Fitting a nanobody to a mixed surface on a cupin protein

A surface that mixes oily side chains with acidic ones poses an awkward chemical problem. A binder gains by shielding the oily parts from water, but it pays for every charge it buries without a partner. The target here, a cupin domain-containing protein from Sphingomonadaceae, offers such a site across its strands and loops.

Target sequence: MKHFLSSLLLIVTATSVSASAKDFDAVAAAPGSHRVLMEDDKIRVLRVEVAPGATEPVHDHRWPSVMYFEQPQPITYIEYKLVDGRPAETDRFDAPALNAAQTVRGEPEGLHAVMNRGTAPFVAVRIEFKDGNPSHTR

Starting nanobody: EVQLVESGGGLVQPGGSLRLSCAASGFTFSKYHMSWVRQAPGKGLEWIGRIKLGGGTSYNPSLQSLVTISRDNSKNTLYLQMNSLRAEDTATYYCARQVWGGNAFDYWGQGTTVTVSS

Co-folded model of the target and the binder:
Amino acid sequence: MKHFLSSLLLIVTATSVSASAKDFDAVAAAPGSHRVLMEDDKIRVLRVEVAPGATEPVHDHRWPSVMYFEQPQPITYIEYKLVDGRPAETDRFDAPALNAAQTVRGEPEGLHAVMNRGTAPFVAVRIEFKDGNPSHTR
Amino acid sequence: EVQLVESGGGLVQPGGSLRLSCAASGFTFSKYHMSWVRQAPGKGLEWIGRIKLGGGTSYNPSLQSLVTISRDNSKNTLYLQMNSLRAEDTATYYCARQVWGGNAFDYWGQGTTVTVSS
């Protein structure tokens, strides 16, 4: 009954930072703009917040989602690909602010970063569906 | 009253080509990035690609060699050219208005069905 040492071994496996060194999941790669509000085996709910003038670290979103834009801002969306394991910018484009309180469907996104071009925080809630249909290689 | 109306779907033989159209109304078409998305029977949605305000395109890497997206802002029309079609390309094809960076869409068409069968 003194098997809490096995739990410490699980903590050692949680130090598999080397296995996550190239983990671009939004929570792992951009924790400053993605906070987990709730998570189970079927969904993950994120609060997304990007300060005025800030640019997120590069990350991806591997699951389809529904997004609620609590406080939209004008943004620049920056796209990347890996070159020798490092993100390299491939494109960027501007998008205007949505109407506030708008809810939209979000499809999975490859490597990207959002820059908030507005004067107020960008705030959204993202509900990710873990058993959804991620992008498929053809 | 934003409207997106897809057309050009139908039956096509494997190896064939098809061009889909999406007629847009109720908004300033030229001020929006636009995307094509498809849904195979019993499957989820699959993003095909986008065309940006300046005409630049980005594609799902798995489909990049098979599709071409274009737009004609003077006709408020979005196009999807598909080539070398196979049975797995059988799906309902939707155009969607992109309203935020990434793959976020606020209005969708009703879809047009493409069936690839011999």

Residues are numbered sequentially along each chain, not by an antibody scheme. All structures and binding effects here are computed, not measured.

At the start, the binder's third binding loop, CDR3, sets Trp100 against the target's Met67, Phe69, Ile75, Leu98, Val114 and Phe122. In CDR2, Arg50 and Lys52 form salt bridges with the target's Glu79 and Asp91, and both join His33 of CDR1 around target Phe93. Each step mutates the best design so far, called the reference.

Step 1. Problem: Is changing the binder's valine 99 to isoleucine and asparagine 103 to glutamine affinity-enhancing, affinity-reducing or neutral?

Solution: Affinity-reducing, by prediction. In CDR3, Val99 rests on target Leu98, while Asn103 hydrogen-bonds to the backbone of target Glu107 and Pro108. Each mutation adds just one carbon, yet the variant cannot be placed reliably, and the cause is unclear. The starting design remains the reference.

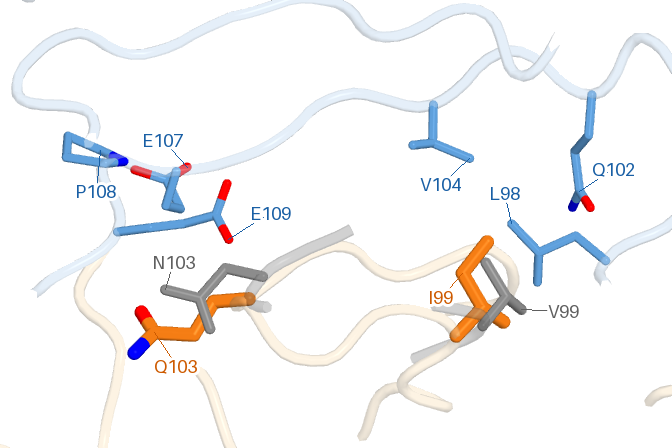
Valine 99 to isoleucine and asparagine 103 to glutamine, with old side chains in gray, new ones in orange and target residues, including Leu98, Glu107 and Pro108, in blue. Only one of the repeated predictions is pictured each time, with dashes for its possible hydrogen bonds; only those that persist from model to model count as bonds in the text.

Step 2. Problem: Should the nanobody bind worse with lysine 52 to tyrosine and glycine 101 to isoleucine?

Solution: Yes, it is predicted to bind worse than the reference. Tyrosine lacks the charge that pairs Lys52 with target Asp91, and isoleucine adds bulk where Gly101 skims target Ile75, Tyr77, Phe93 and Ala95. Either could explain why no convincing complex emerges.

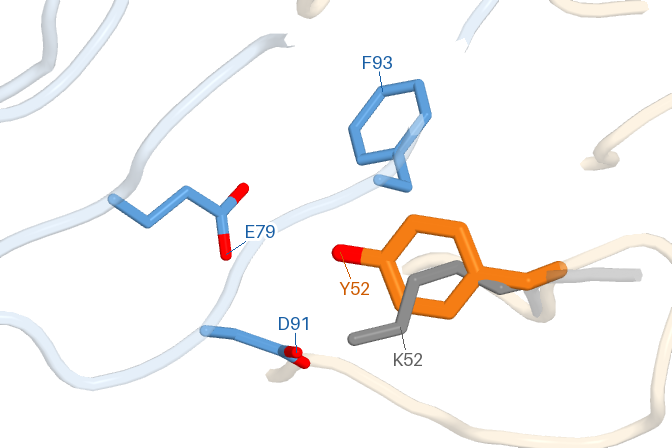
Lysine 52 to tyrosine, with target Glu79, Asp91 and Phe93.

Step 3. Problem: If I mutate only glycine 101 to valine, does binding go down?

Solution: Yes, predicted binding drops. Gly101 sits next to Trp100 in CDR3 and lies close to the target even without a side chain. The variant finds no settled position, perhaps because branched valine lacks room or resists a backbone bend that glycine allows.

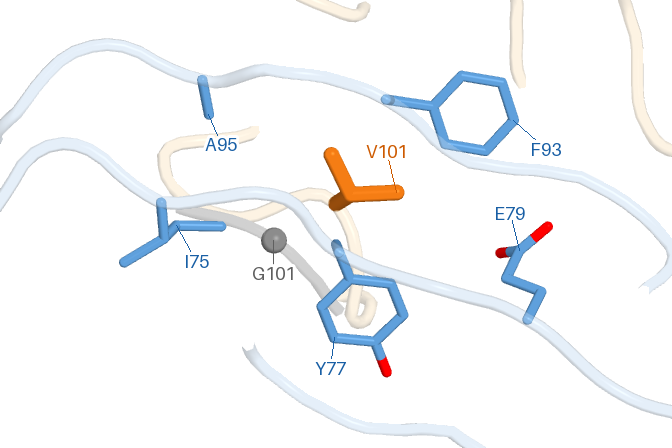
Glycine 101 to valine, with target Ile75, Tyr77, Phe93 and Ala95.

Step 4. Problem: True or false: glycine 101 to isoleucine, on its own, would boost affinity.

Solution: False; computed affinity goes down. The placement is again uncertain, although the nearby target side chains are largely hydrophobic and might seem to suit isoleucine. This mutation hurts even without the tyrosine of step 2, whose own effect remains unknown.

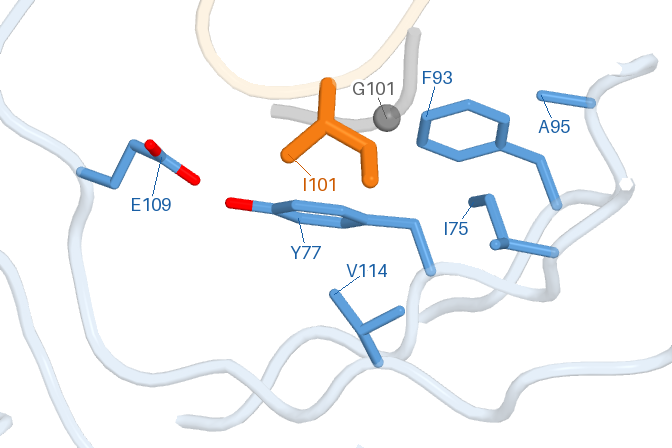
Glycine 101 to isoleucine, with target Ile75, Tyr77, Phe93 and Ala95.

Step 5. Problem: Do histidine 33 to tyrosine and glycine 102 to leucine enhance affinity, reduce it or leave it level?

Solution: They are expected to reduce it. His33 leans on target Phe93, and the binder's Gly102 grazes target Tyr77, Phe93 and Glu109. Both replacements are larger, so crowding is plausible, but there is no dependable bound structure to show it.

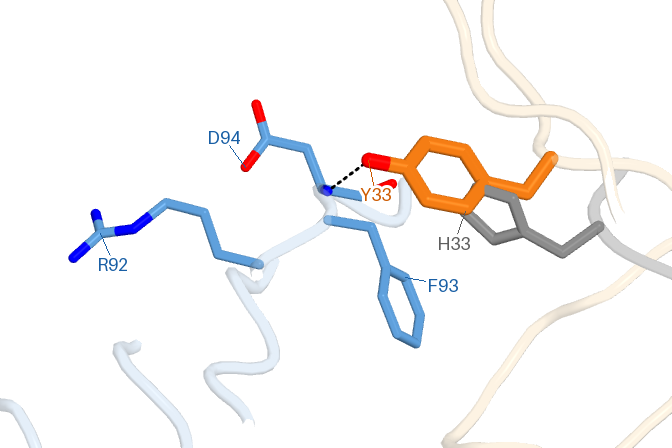
Histidine 33 to tyrosine, with target Arg92, Phe93 and Asp94.

Step 6. Problem: Should asparagine 103 to glutamine and alanine 104 to valine, both in CDR3, make binding worse?

Solution: No, modelled binding is better, and this variant becomes the reference. Ala104 only brushed the target, whereas the binder's new Val104 presses against the target's own Val104, probably filling a hydrophobic gap. Gln103 stays against target Glu107 but gives up the hydrogen bonds Asn103 made.

As the binder shifts, its Gly102 takes over the backbone bond to Glu107, and Trp100 gains contact with target Tyr77 and a hydrogen bond to target Glu109. Neither mutation is tested alone, so the credit belongs to the pair.

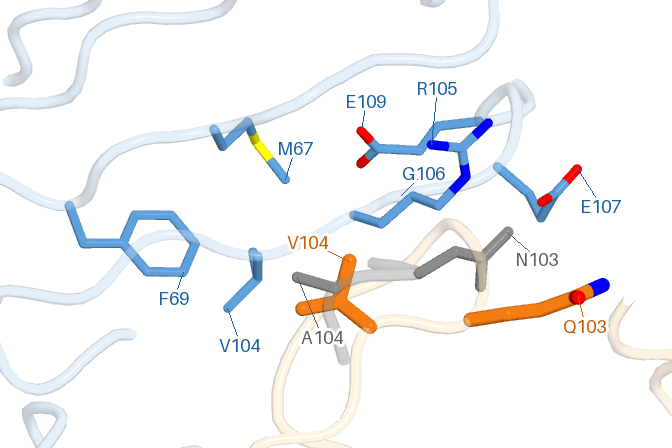
Asparagine 103 to glutamine and alanine 104 to valine, with target Met67, Val104 and Glu107.

Step 7. Problem: If I now change glutamine 103 to isoleucine, does binding go down?

Solution: Yes, it drops in the prediction, so glutamine stays. Both side chains lie against target Glu107, and the contacts do not explain the difference. A purely oily side chain branched near the backbone may be a poorer neighbour for that acid.

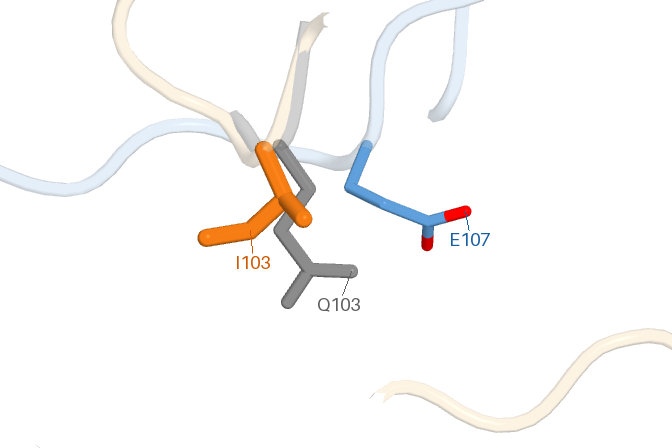
Glutamine 103 to isoleucine, with target Glu107.

Step 8. Problem: True or false: histidine 33 to serine with tryptophan 100 to glutamine would raise affinity.

Solution: False; predicted affinity falls sharply. In the reference, His33 touches target Phe93 and hydrogen-bonds to Asp91, while Trp100 spans the target's hydrophobic cluster. Glutamine can donate a hydrogen bond but has no broad aromatic face. That loss probably helps leave the variant without a clear binding position, though the shorter serine may contribute.

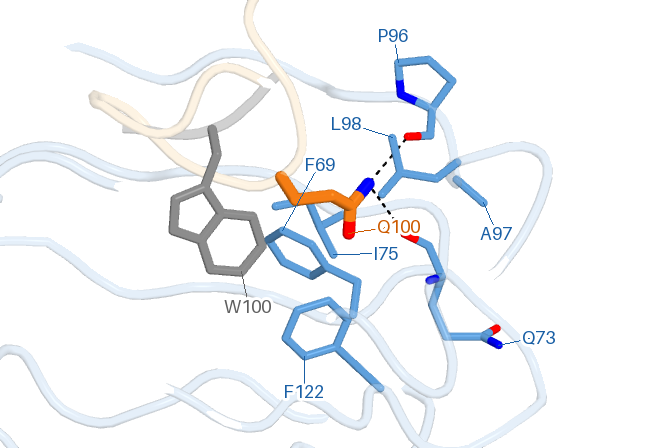
Tryptophan 100 to glutamine, with target Phe69, Ile75, Leu98 and Phe122.

Step 9. Problem: Are glycine 102 to alanine and aspartate 106 to lysine, taken together, affinity-enhancing, affinity-reducing or neutral?

Solution: About neutral, as computed, but the binder sits differently. Ala102 loses the backbone bond to target Glu107 and only grazes target Gly106. The binder's Asp106 lightly touched target Leu98 and Gln102, whereas Lys106 meets target Phe93 and forms salt bridges with Glu79 and Asp91. The new charge pairs may offset what is lost. Neither mutation is kept.

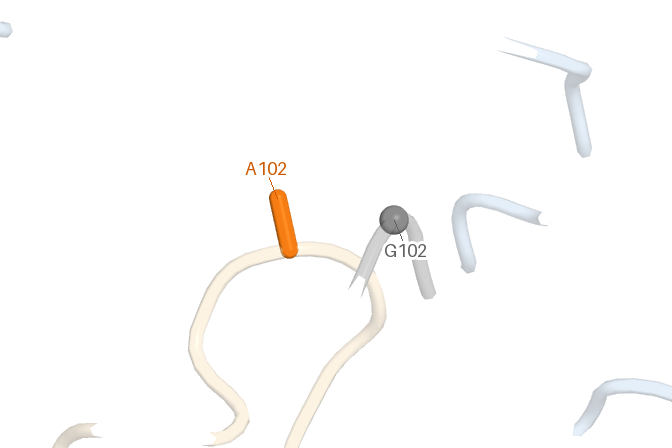
Glycine 102 to alanine, with the old binder laid onto the new pose and no target residue close enough to draw.

Step 10. Problem: Should a variant with leucine 53 to serine and glutamine 103 to tyrosine bind worse than the reference?

Solution: No, it is predicted to bind better, and both mutations carry forward. Leu53 in CDR2 had no consistent partner, but the small, polar Ser53 hydrogen-bonds to target Asp91 and the backbone of Arg92. Tyr103 still lies against target Glu107, now offering a flat ring with a polar tip.

The binder shifts, and its Lys31 gains a salt bridge and a backbone bond with target Asp94, while Lys52 loses its bridge to Asp91. Either mutation, or both, could drive the gain.

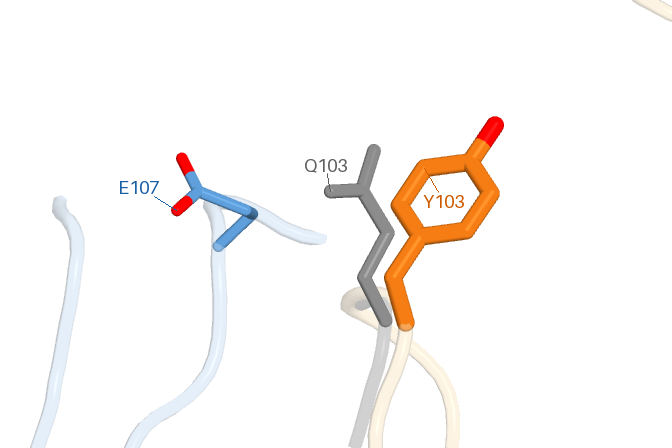
Glutamine 103 to tyrosine, with target Glu107.

Step 11. Problem: If I introduce lysine 52 to serine and aspartate 106 to glycine, does binding go down?

Solution: Yes, modelled binding drops steeply, with no trustworthy placement. Lys52 now pairs with target Glu79 and lies against Asp91, and serine has neither its reach nor its charge. Asp106 hardly meets target Pro96, but glycine there could loosen CDR3, so the blame cannot be divided.

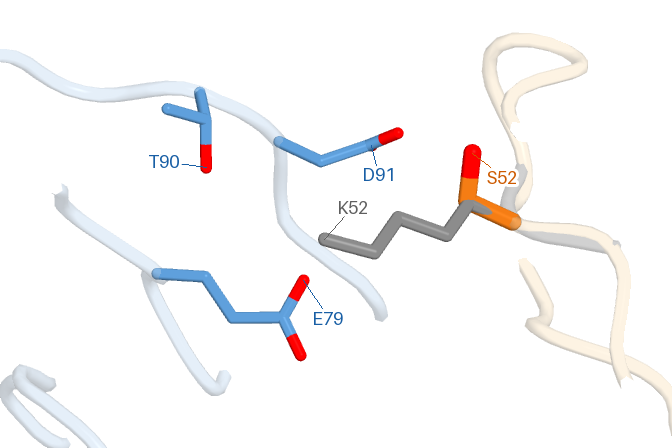
Lysine 52 to serine, with the variant laid onto the earlier design's pose beside target Glu79, Thr90 and Asp91.

Step 12. Problem: True or false: valine 99 to isoleucine with tryptophan 100 to valine would strengthen binding.

Solution: False; expected affinity is far lower, and the complex is poorly defined. In the reference, Val99 touches target Ala95 and Leu98. Valine at position 100 is still oily, but it is probably too small to cover the cluster, and its side chain cannot hydrogen-bond to target Glu109. Isoleucine 99 may add to the loss.

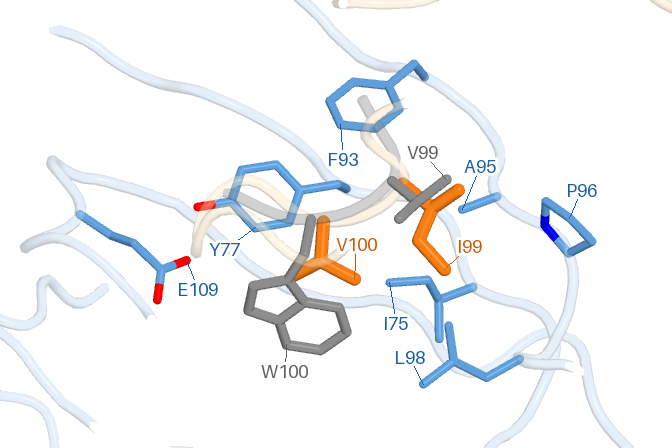
Valine 99 to isoleucine and tryptophan 100 to valine, with target Ile75, Tyr77, Ala95, Leu98 and Glu109.

Step 13. Problem: Do tryptophan 100 to phenylalanine and glycine 101 to histidine enhance, reduce or preserve affinity?

Solution: They greatly reduce predicted affinity and leave the binder's position in doubt. Phenylalanine keeps an aromatic ring but lacks the nitrogen that can bond to target Glu109. Histidine adds bulk near target Tyr77 and Phe93, where valine and isoleucine already fared poorly, so this is no clean test of phenylalanine.

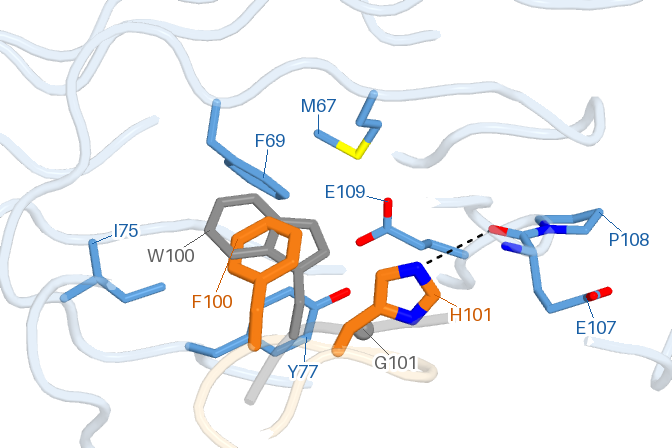
Tryptophan 100 to phenylalanine and glycine 101 to histidine, with target Met67, Phe69, Ile75, Tyr77 and Glu109.

Step 14. Problem: Should histidine 33 to leucine leave the binder worse off than the reference?

Solution: No, computed binding improves, giving a new reference. His33 hydrogen-bonded to target Glu79 and touched Asp91 and Phe93, while Leu33 keeps only Phe93, a natural match for an oily side chain.

With a shift of the binder, Arg50 gains contact with Phe93, and both Arg50 and Lys52 gain salt bridges to Asp91, although Lys31 lets go of target Asp94. This single mutation owns the gain, possibly because it covers the ring and leaves the acids to positively charged partners.

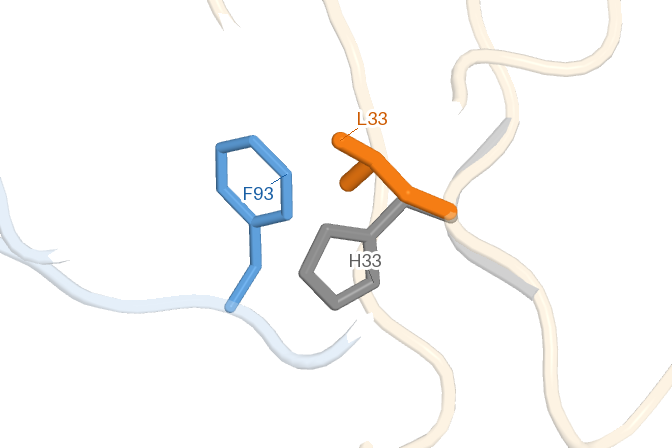
Histidine 33 to leucine beside target Phe93, with the old binder laid onto the new pose.

Step 15. Problem: Does binding go down if I change valine 99 to leucine and glycine 102 to glutamine?

Solution: Yes, it is predicted to drop a long way. Val99 rests on target Leu98, and Gly102 bonds backbone to backbone with target Glu107. Larger side chains may disturb that close approach, but without a credible structure neither mutation can be singled out.

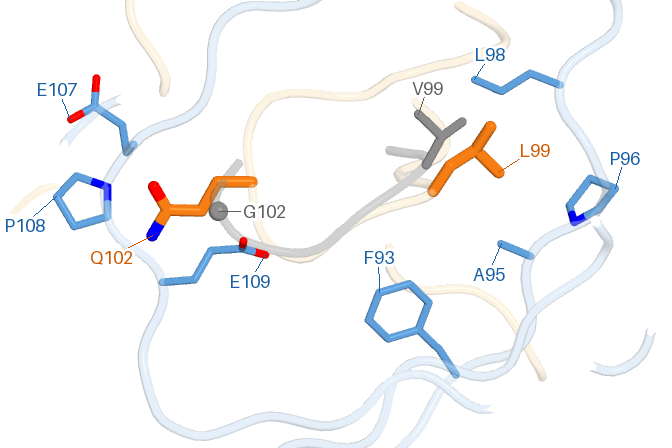
Valine 99 to leucine and glycine 102 to glutamine, with target Ala95, Leu98, Glu107 and Glu109.

Step 16. Problem: True or false: lysine 52 to tryptophan with glycine 102 to serine would boost affinity.

Solution: False; modelled affinity falls heavily, and the reference stands. Trp52 touches target Glu79, Asp91 and Phe93 but loses lysine's salt bridge to Asp91 and its bond to the Arg92 backbone. Ser102 meets target Gly106 instead of bonding to Glu107, and the shifted binder also loses the bridge from Arg50 to Asp91. Bulk seems a poor substitute for these polar links.

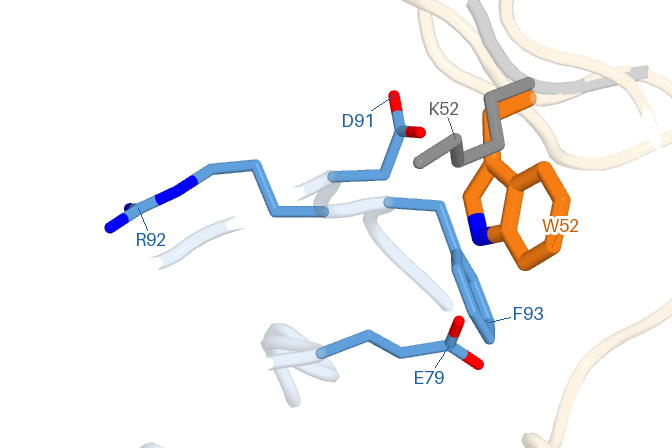
Lysine 52 to tryptophan beside target Glu79, Asp91, Arg92 and Phe93, with the old binder laid onto the new pose.

The best design overall comes from step 14. It carries histidine 33 to leucine, leucine 53 to serine, asparagine 103 to tyrosine and alanine 104 to valine. Its interface is modelled with confidence, and it is predicted to bind far better than the start.

Final nanobody: EVQLVESGGGLVQPGGSLRLSCAASGFTFSKYLMSWVRQAPGKGLEWIGRIKSGGGTSYNPSLQSLVTISRDNSKNTLYLQMNSLRAEDTATYYCARQVWGGYVFDYWGQGTTVTVSS

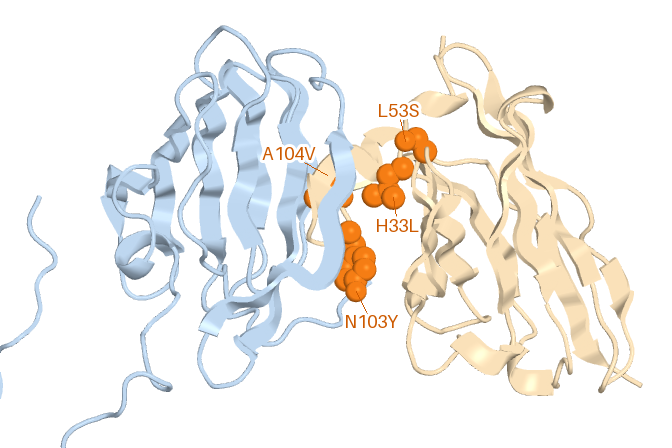
The whole final complex, with the target in pale blue, the binder in pale orange and the side chains that differ from the start as orange spheres.

For this target, the predictions favor a binder with tryptophan at 100, covering the hydrophobic cluster and bonding to target Glu109, followed by glycines at 101 and 102 that probably let the loop lie close. Valines at 99 and 104 meet target Leu98 and Val104, and tyrosine at 103 lies against target Glu107. At the acidic patch, they favor leucine at 33 on target Phe93, with positive Arg50 and Lys52 answering target Glu79 and Asp91. Serine at 53 belongs to a favorable pair, though its hydrogen bonds are not among the final contacts.

The clearest things to avoid are valine or isoleucine at 101 and isoleucine at 103, each of which lowers predicted binding on its own. Paired mutations also argue, less directly, against shrinking Trp100, enlarging Val99, putting bulk at 102 or removing the positive charge at 52.